Researcher: The target is a phospholipase C/D domain-containing protein from Gimesia, possibly one domain of it: MDELSEWQECQIDPSRGMEVPAVHDNYVTALSIDLEQGTLILNTLYQEMNQREEQTDLRFFGVLAHHFNDIMAPSILFDVEYNTFQTLLNEWEWLFLKRKKHGWPLRSYETIPELENVLKERDLKAYRVRGICGLDGFVIAEKVEYRTQAIH

The starting minibinder has 71 residues: MEELRRLFRSRKFRQGLRDIFKEAEREFLKYIEEYEKEYGNASDLYKLYILFNKVIALIYLIILIIAEEKQ

In silico complex, binder last:
């Protein structure tokens, strides 16, 4: 019987954004996507001079869509943060327009402002996964949870 | 250069610097959002914000490279 930490929901502060402890400078060690359950997991590790010190896992629920550039080793995170859809769509408009013809991320919109409204109506959130190097992108999902474990 | 490398190896220093960068980004985004409300269009400012984010990431990568330098 293990005593691993329970998953905790990351809270979004309207004035300060989202804070997730212990992901700054963490290596991304794994990315797992379950399309049927609509979940996405990032496993991250803080290490200093090859000493593995702390693991932080992020689990996104109700995932509508994701996009990541440069999935590779090493991938080191700067931050995982909440973006308004206005901010996200301004950065990634070219991607949404390019993939619209394939029904990505959904089929019920004609314009970017229309997409923004549909995403808000579904109570979805934009999570920016910012890389220092390697993996960099975003997840559109209903929520994200975290857990952190010290490594001995 | 040894003093700088020692500083960049400090987790406390890197976390403090990240907090400064995040504060700067937050203030810039706040300005852009207020600009958009007042003038109806801020697309060029959003492009500059995205560039600012990328420059910060590059700066931080250099910091980590220097911190990990063995000689």
């Amino acid at each position: 019987m293990d005593e691993l930490s329970e998953w905790q929901e990351c809270q979004i502060d309207p004035s300060r954004g989202m804070e997730v402890p212990a992901v700054h400078d963490n290596y991304v060690t794994a990315l797992s996507i379950d399309l049927e359950q609509g979940t996405l997991i990032l496993n991250t590790l803080y290490q200093e001079m090859n000493q593995r010190e702390e693991q932080t896992d992020l689990r996104f629920f109700g995932v509508l869509a994701h996009h990541f550039n440069d999935i590779m080793a090493p991938s080191i995170l700067f931050d995982v943060e909440y973006n308004t859809f206005q901010t996200l769509l301004n950065e990634w408009e070219w991607l949404f327009l390019k993939r619209k013809k394939h029904g990505w991320p959904l089929r019920s919109y004609e314009t970017i402002p229309e997409l923004e409204n549909v995403l808000k109506e579904r109570d979805l959130k934009a999570y920016r996964v910012r890389g220092i190097c390697g993996l960099d992108g975003f997840v559109i999902a209903e929520k994200v949870e975290y857990r952190t474990q010290a490594i001995h | 250069m040894e003093e700088l490398r020692r500083l960049f190896r400090s987790r406390k220093f890197r976390q403090g610097l990240r907090d400064i960068f995040k504060e700067a980004e937050r203030e810039f985004l706040k300005y852009i959002e207020e600009y958009e409300k007042e003038y109806g269009n801020a697309s060029d400012l959003y492009k500059l914000y995205i560039l600012f984010n990328k420059v910060i990431a590059l700066i931080y990568l250099i910091i980590l490279i220097i911190a990990e330098e063995k000689q």

Where do they meet?

Modeller: Binder helices 2 and 3 lie across target strands bearing the hydrophobic I76, F78 and I132. Around these, the target presents H24, D25, Y46, D79, E81 and R130, and a helical stretch from Q86 to E91. All structures and outcomes here are computed predictions, not measurements.

Researcher: Were the binder to carry R18Y+I50N, how would it fare?

Modeller: Likely on par with the start, which remains the working design. Y18 keeps arginine's packing against target H24 and F78 and adds a hydrogen bond to target D79. N50 rests against target E91, as isoleucine does.

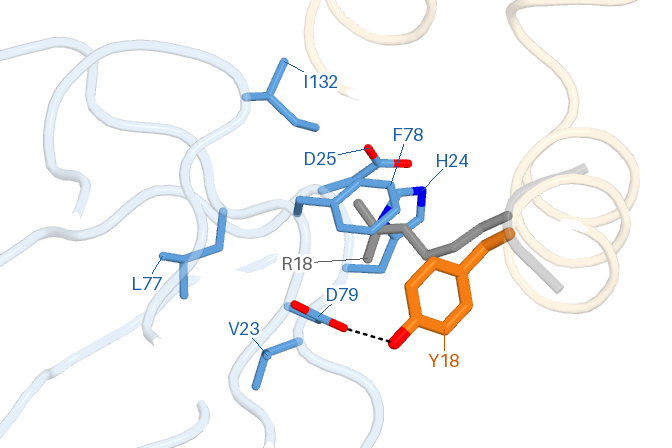
R18Y, with the old side chain gray, the new one orange, and target residues including H24, F78 and D79 blue. In every panel, a dashed line is a polar contact in that particular model; the text follows the consensus of the predictions, so the two can differ.

Researcher: What's the binding outcome of R14M+L29I?

Modeller: A large predicted reduction. Methionine cannot reproduce R14's salt bridge to target D25 or its hydrogen bond to target Y46, while L29 only grazes target T87. The variant cannot be placed reliably, so its contacts are unknown.

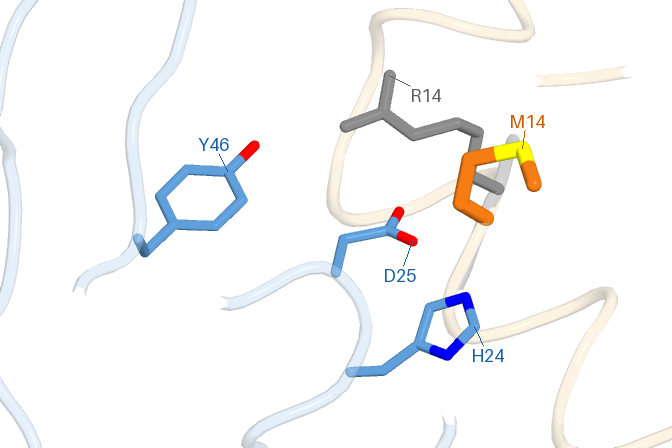
R14M beside target H24, D25 and Y46.

Researcher: Judge R14M+L29H: does binding drop?

Modeller: Yes, it is predicted to drop. M14 only brushes target H24 and D25, while H29 gains a hydrogen bond to target T87. That bond may explain why the loss is milder than with I29.

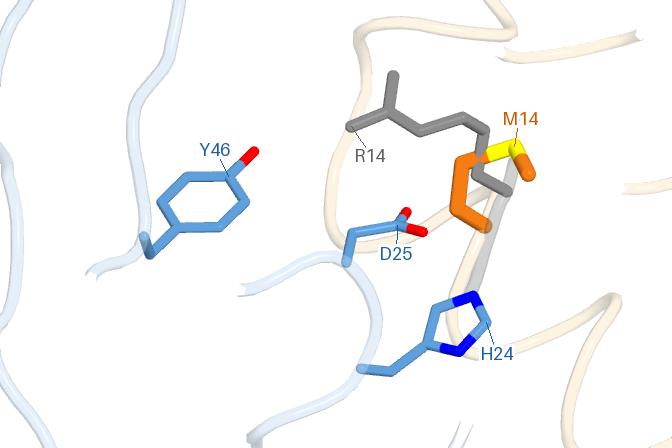
R14M with target H24, D25 and Y46.

Researcher: Characterise the effect of R11W+Y46N.

Modeller: Very unfavourable: predicted binding suffers badly. In the working design, R11 lies against target Y46, and the binder's own Y46 against target N90. No dependable arrangement emerges for the variant, and either mutation could be responsible.

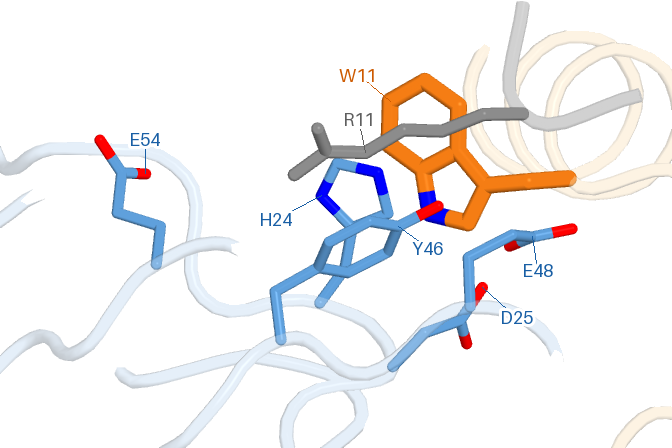
R11W near target Y46, E48 and E54.

Researcher: How would E25K+L64I fare against the working design?

Modeller: Likely far worse. Binder E25 pairs with target R130 while sitting near the like-charged target E81; lysine reverses those relationships. I64 retains contact with target I76 and I132, and binder N53 gains a hydrogen bond to target R130. These contacts don't explain so large a loss.

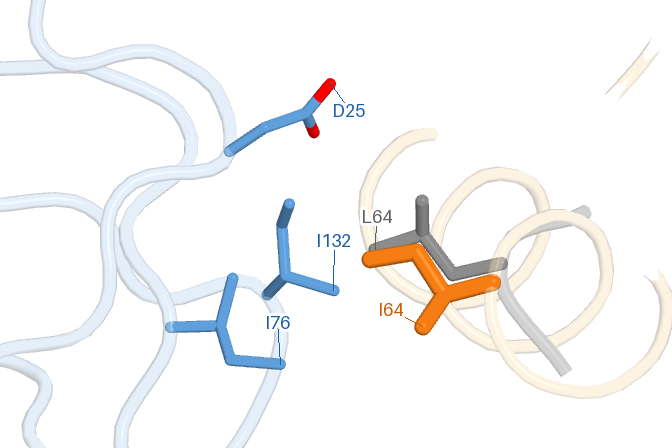
L64I beside target D25, I76 and I132.

Researcher: What comes of R14P+E36N?

Modeller: A steep reduction in predicted binding, with no trustworthy placement. The design gives up R14's bonds to target D25 and Y46, and alters the residue that hydrogen-bonds to target Q86. Proline, lacking a backbone NH, may also disrupt helix 2.

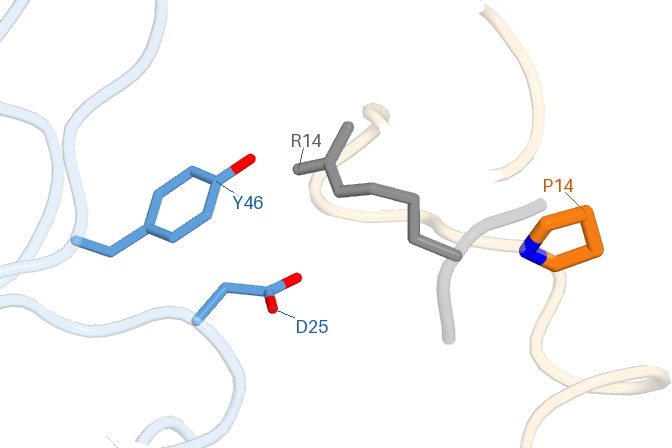
R14P laid onto the earlier design's pose, with target D25 and Y46.

Researcher: Does binding drop with R14Y+L64E?

Modeller: Yes, it is expected to drop sharply, and the binder's position is uncertain. Tyrosine removes the positive charge facing target D25, and glutamate puts a charge where L64 meets target I76 and I132. Either could be costly.

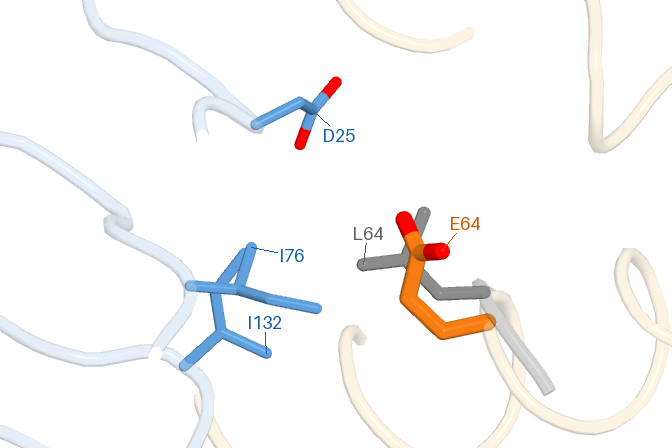
L64E laid onto the earlier design's pose, with target D25, I76 and I132.

Researcher: Characterise R18Y+A57L.

Modeller: Favourable: predicted binding improves, and this becomes the working design. Y18 again adds its hydrogen bond to target D79. Where A57 scarcely reaches target G131 and I132, leucine settles against target F78 and R130, although binder N53 loses its packing with target R130, and binder L64 with target I76. Leucine plausibly fills spare room, but its contribution isn't isolated.

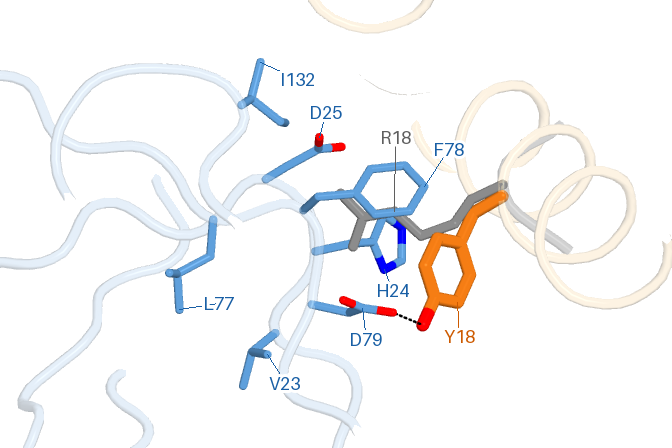
R18Y among target H24, F78 and D79.

Researcher: Were the binder now to carry R11L+Y18M, how would it fare?

Modeller: Likely far worse. L11 largely loses arginine's contact with target Y46. M18 still touches target H24, F78 and D79 but lacks tyrosine's hydrogen bond, and binder Y60 loses contact with target D25. These losses may outweigh a new hydrogen bond from binder N53 to target R130.

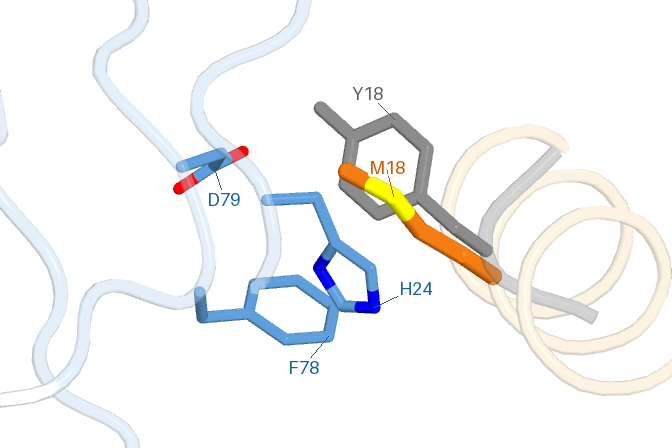
Y18M beside target H24, F78 and D79.

Researcher: What's the outcome of Y46W+N53R?

Modeller: A predicted improvement, so both join the working design. Binder Y46 covers target Q86 and N90, and the larger tryptophan also reaches T87 on that helix. N53 hardly meets target R130, whereas arginine lies against it and forms a salt bridge with target E81. Together, the gains seem to outweigh placing a positive charge near target R128 and R130.

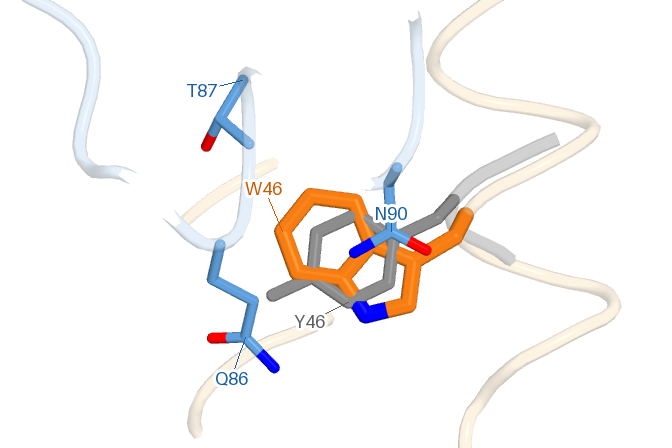
Binder Y46W with target Q86, T87 and N90.

Researcher: Judge I50K+I56M: does binding drop?

Modeller: Yes, predicted binding falls steeply. K50 trades packing against target E91 for a hydrogen bond to the backbone of target N90, while M56 stays on target F78. Binder R53 gains a salt bridge to target E91, but binder R53 and L57 stop packing against target R130, and binder F21 leaves target F78. That loosening may be the cost.

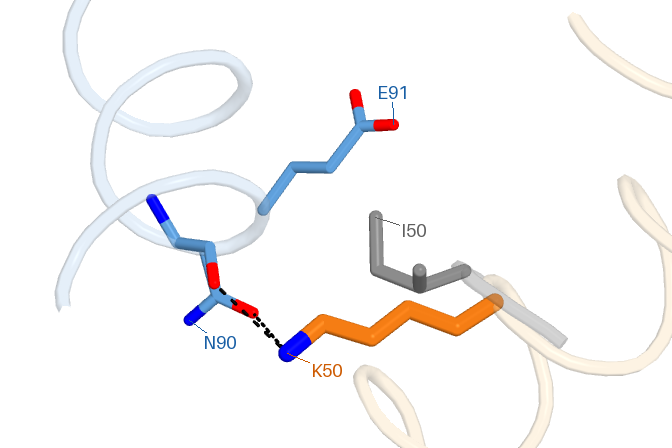
I50K beside target N90 and E91.

Researcher: Describe the effect of R14M+E68G.

Modeller: Strongly unfavourable for modelled binding, with no reliable pose. E68 has no lasting target contact to lose, so suspicion falls again on removing R14's bonds to target D25 and Y46. However, glycine could also destabilise helix 3.

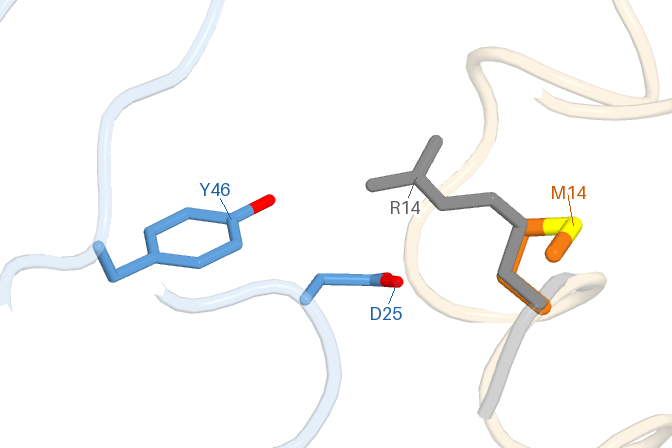
R14M laid onto the earlier design's pose, with target D25 and Y46.

Researcher: How would E25R+L29K compare with the working design?

Modeller: Likely far worse. The binder adopts a different pose, in which both new side chains form salt bridges with target D70, and R25 also bonds to the backbone of target G131 and G134. E25's pairing with target R130 and L29's light touch on target T87 are gone. The added positive charge may favour this poorer arrangement.

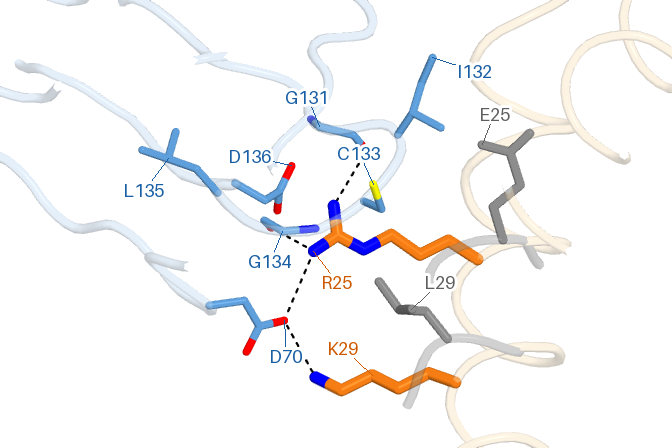
E25R+L29K, with the old binder laid onto the new pose, near target D70, G131, C133 and G134.

Researcher: What does R26F+I56L do to binding?

Modeller: No meaningful shift is predicted, so the working design stands. R26 skims target R16, while phenylalanine rests on target S15. L56 loses isoleucine's contact with target F78. The effects may cancel, or both may be small.

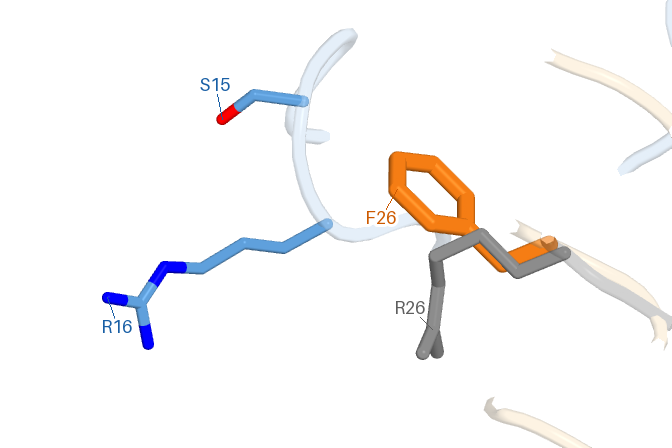
R26F beside target S15 and R16.

Researcher: Does binding drop with K22R+L57I?

Modeller: No, it is expected to hold steady, and neither mutation is kept. Arginine preserves lysine's salt bridges to target D79 and E81. I57 keeps target F78 but loses target R130, and binder F21 slips off target F78, apparently at little cost. Those two losses alone therefore seem unlikely to explain I50K+I56M.

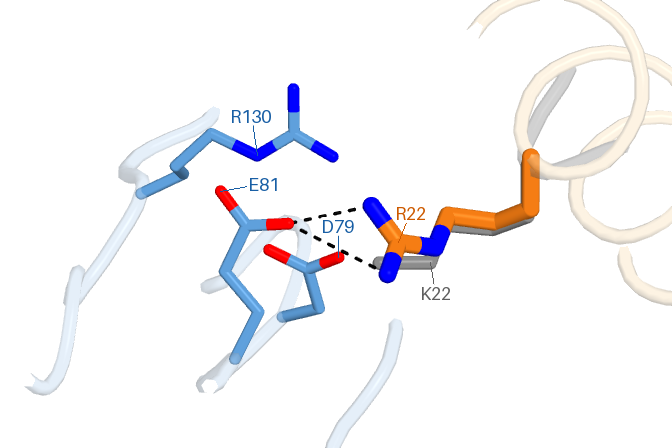
K22R with target D79, E81 and R130.

Researcher: Characterise the effect of Y60S+E68K.

Modeller: Favourable: computed binding improves, and both enter the working design. Serine gives up tyrosine's hydrogen bonds to target H24 and D25 but still touches target F78 and I132. K68 hydrogen-bonds to target Y27, where glutamate has no steady partner. Binder R11 also gains a salt bridge to target E54, and binder L64 meets target D25 and I76. Perhaps the smaller residue lets the helices settle, though lysine could equally contribute.

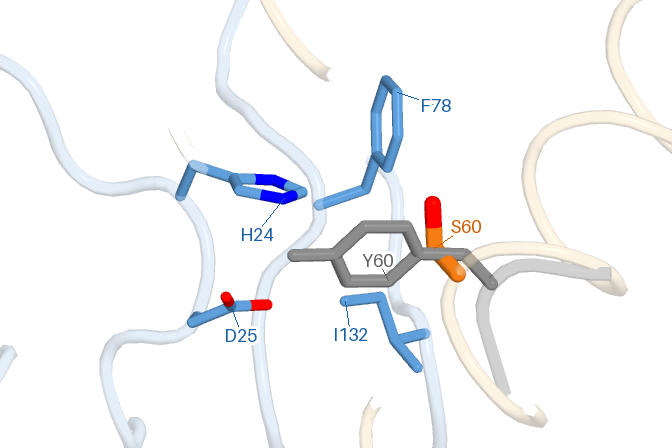
Y60S among target H24, D25, F78 and I132.

Researcher: Were the binder to carry E36D+I50Q, how would it fare?

Modeller: Likely on par with the working design, which is retained. The shorter D36 loses glutamate's hydrogen bond to target Q86. Q50 preserves packing against target E91 and adds a hydrogen bond to target N90, possibly compensating.

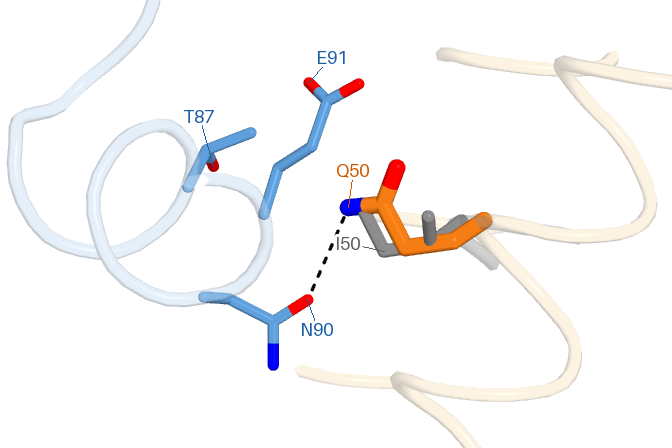
I50Q beside target T87, N90 and E91.

Researcher: What's the binding outcome of R11Q+W46L?

Modeller: A large predicted reduction, with the pose unresolved. Glutamine cannot make R11's salt bridge to target E54, and leucine offers less surface than the tryptophan spanning target Q86, T87 and N90. Either change might account for it.

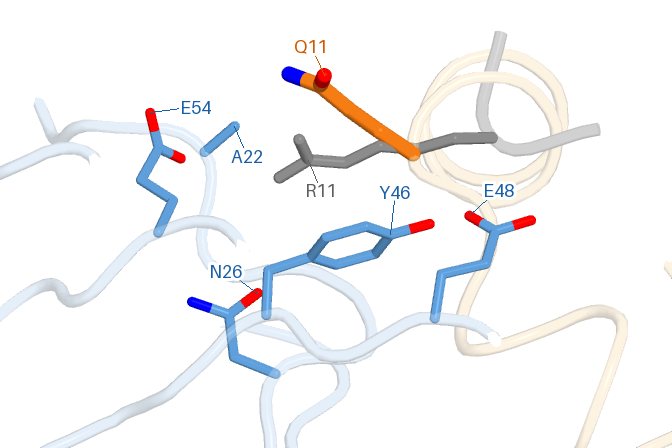
R11Q laid onto the earlier design's pose, near target Y46, E48 and E54.

Researcher: Which design is best overall?

Modeller: The one carrying R18Y+Y46W+N53R+A57L+Y60S+E68K, which has a confidently modelled interface and is predicted to bind far better than the start: MEELRRLFRSRKFRQGLYDIFKEAEREFLKYIEEYEKEYGNASDLWKLYILFRKVILLISLIILIIAKEKQ

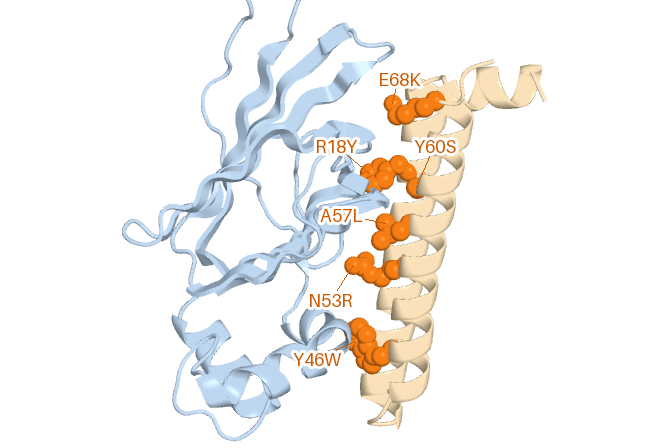
The final complex, with the target pale blue, the binder pale orange, and side chains that differ from the start as orange spheres.

Researcher: What does this target want from a binder?

Modeller: On helix 2, the predictions favour polar side chains matched to particular partners: R11 with target Y46 and E54, R14 with target D25 and Y46, lysine or arginine at 22 with target D79 and E81, and E25 with target R130. Tyrosine at 18 offers a ring to target H24 and F78 and a hydrogen bond to target D79.

On helix 3, they favour aliphatic residues at 56, 57, 61 and 64 over target I76, F78 and I132, with a small serine at 60. Around that patch, they favour W46 on the target helix, isoleucine or a neutral amide at 50 against target E91, R53 by target E81 and K68 by target Y27. The gains come in pairs, so no single mutation has sole credit.

They argue against replacing R11 or R14, shrinking the aromatic at binder position 46, making 25 or 50 positive, charging 64, or putting proline or glycine into the helices, though these warnings also rest on paired mutations. An extra hydrogen bond or salt bridge does not by itself ensure better predicted binding.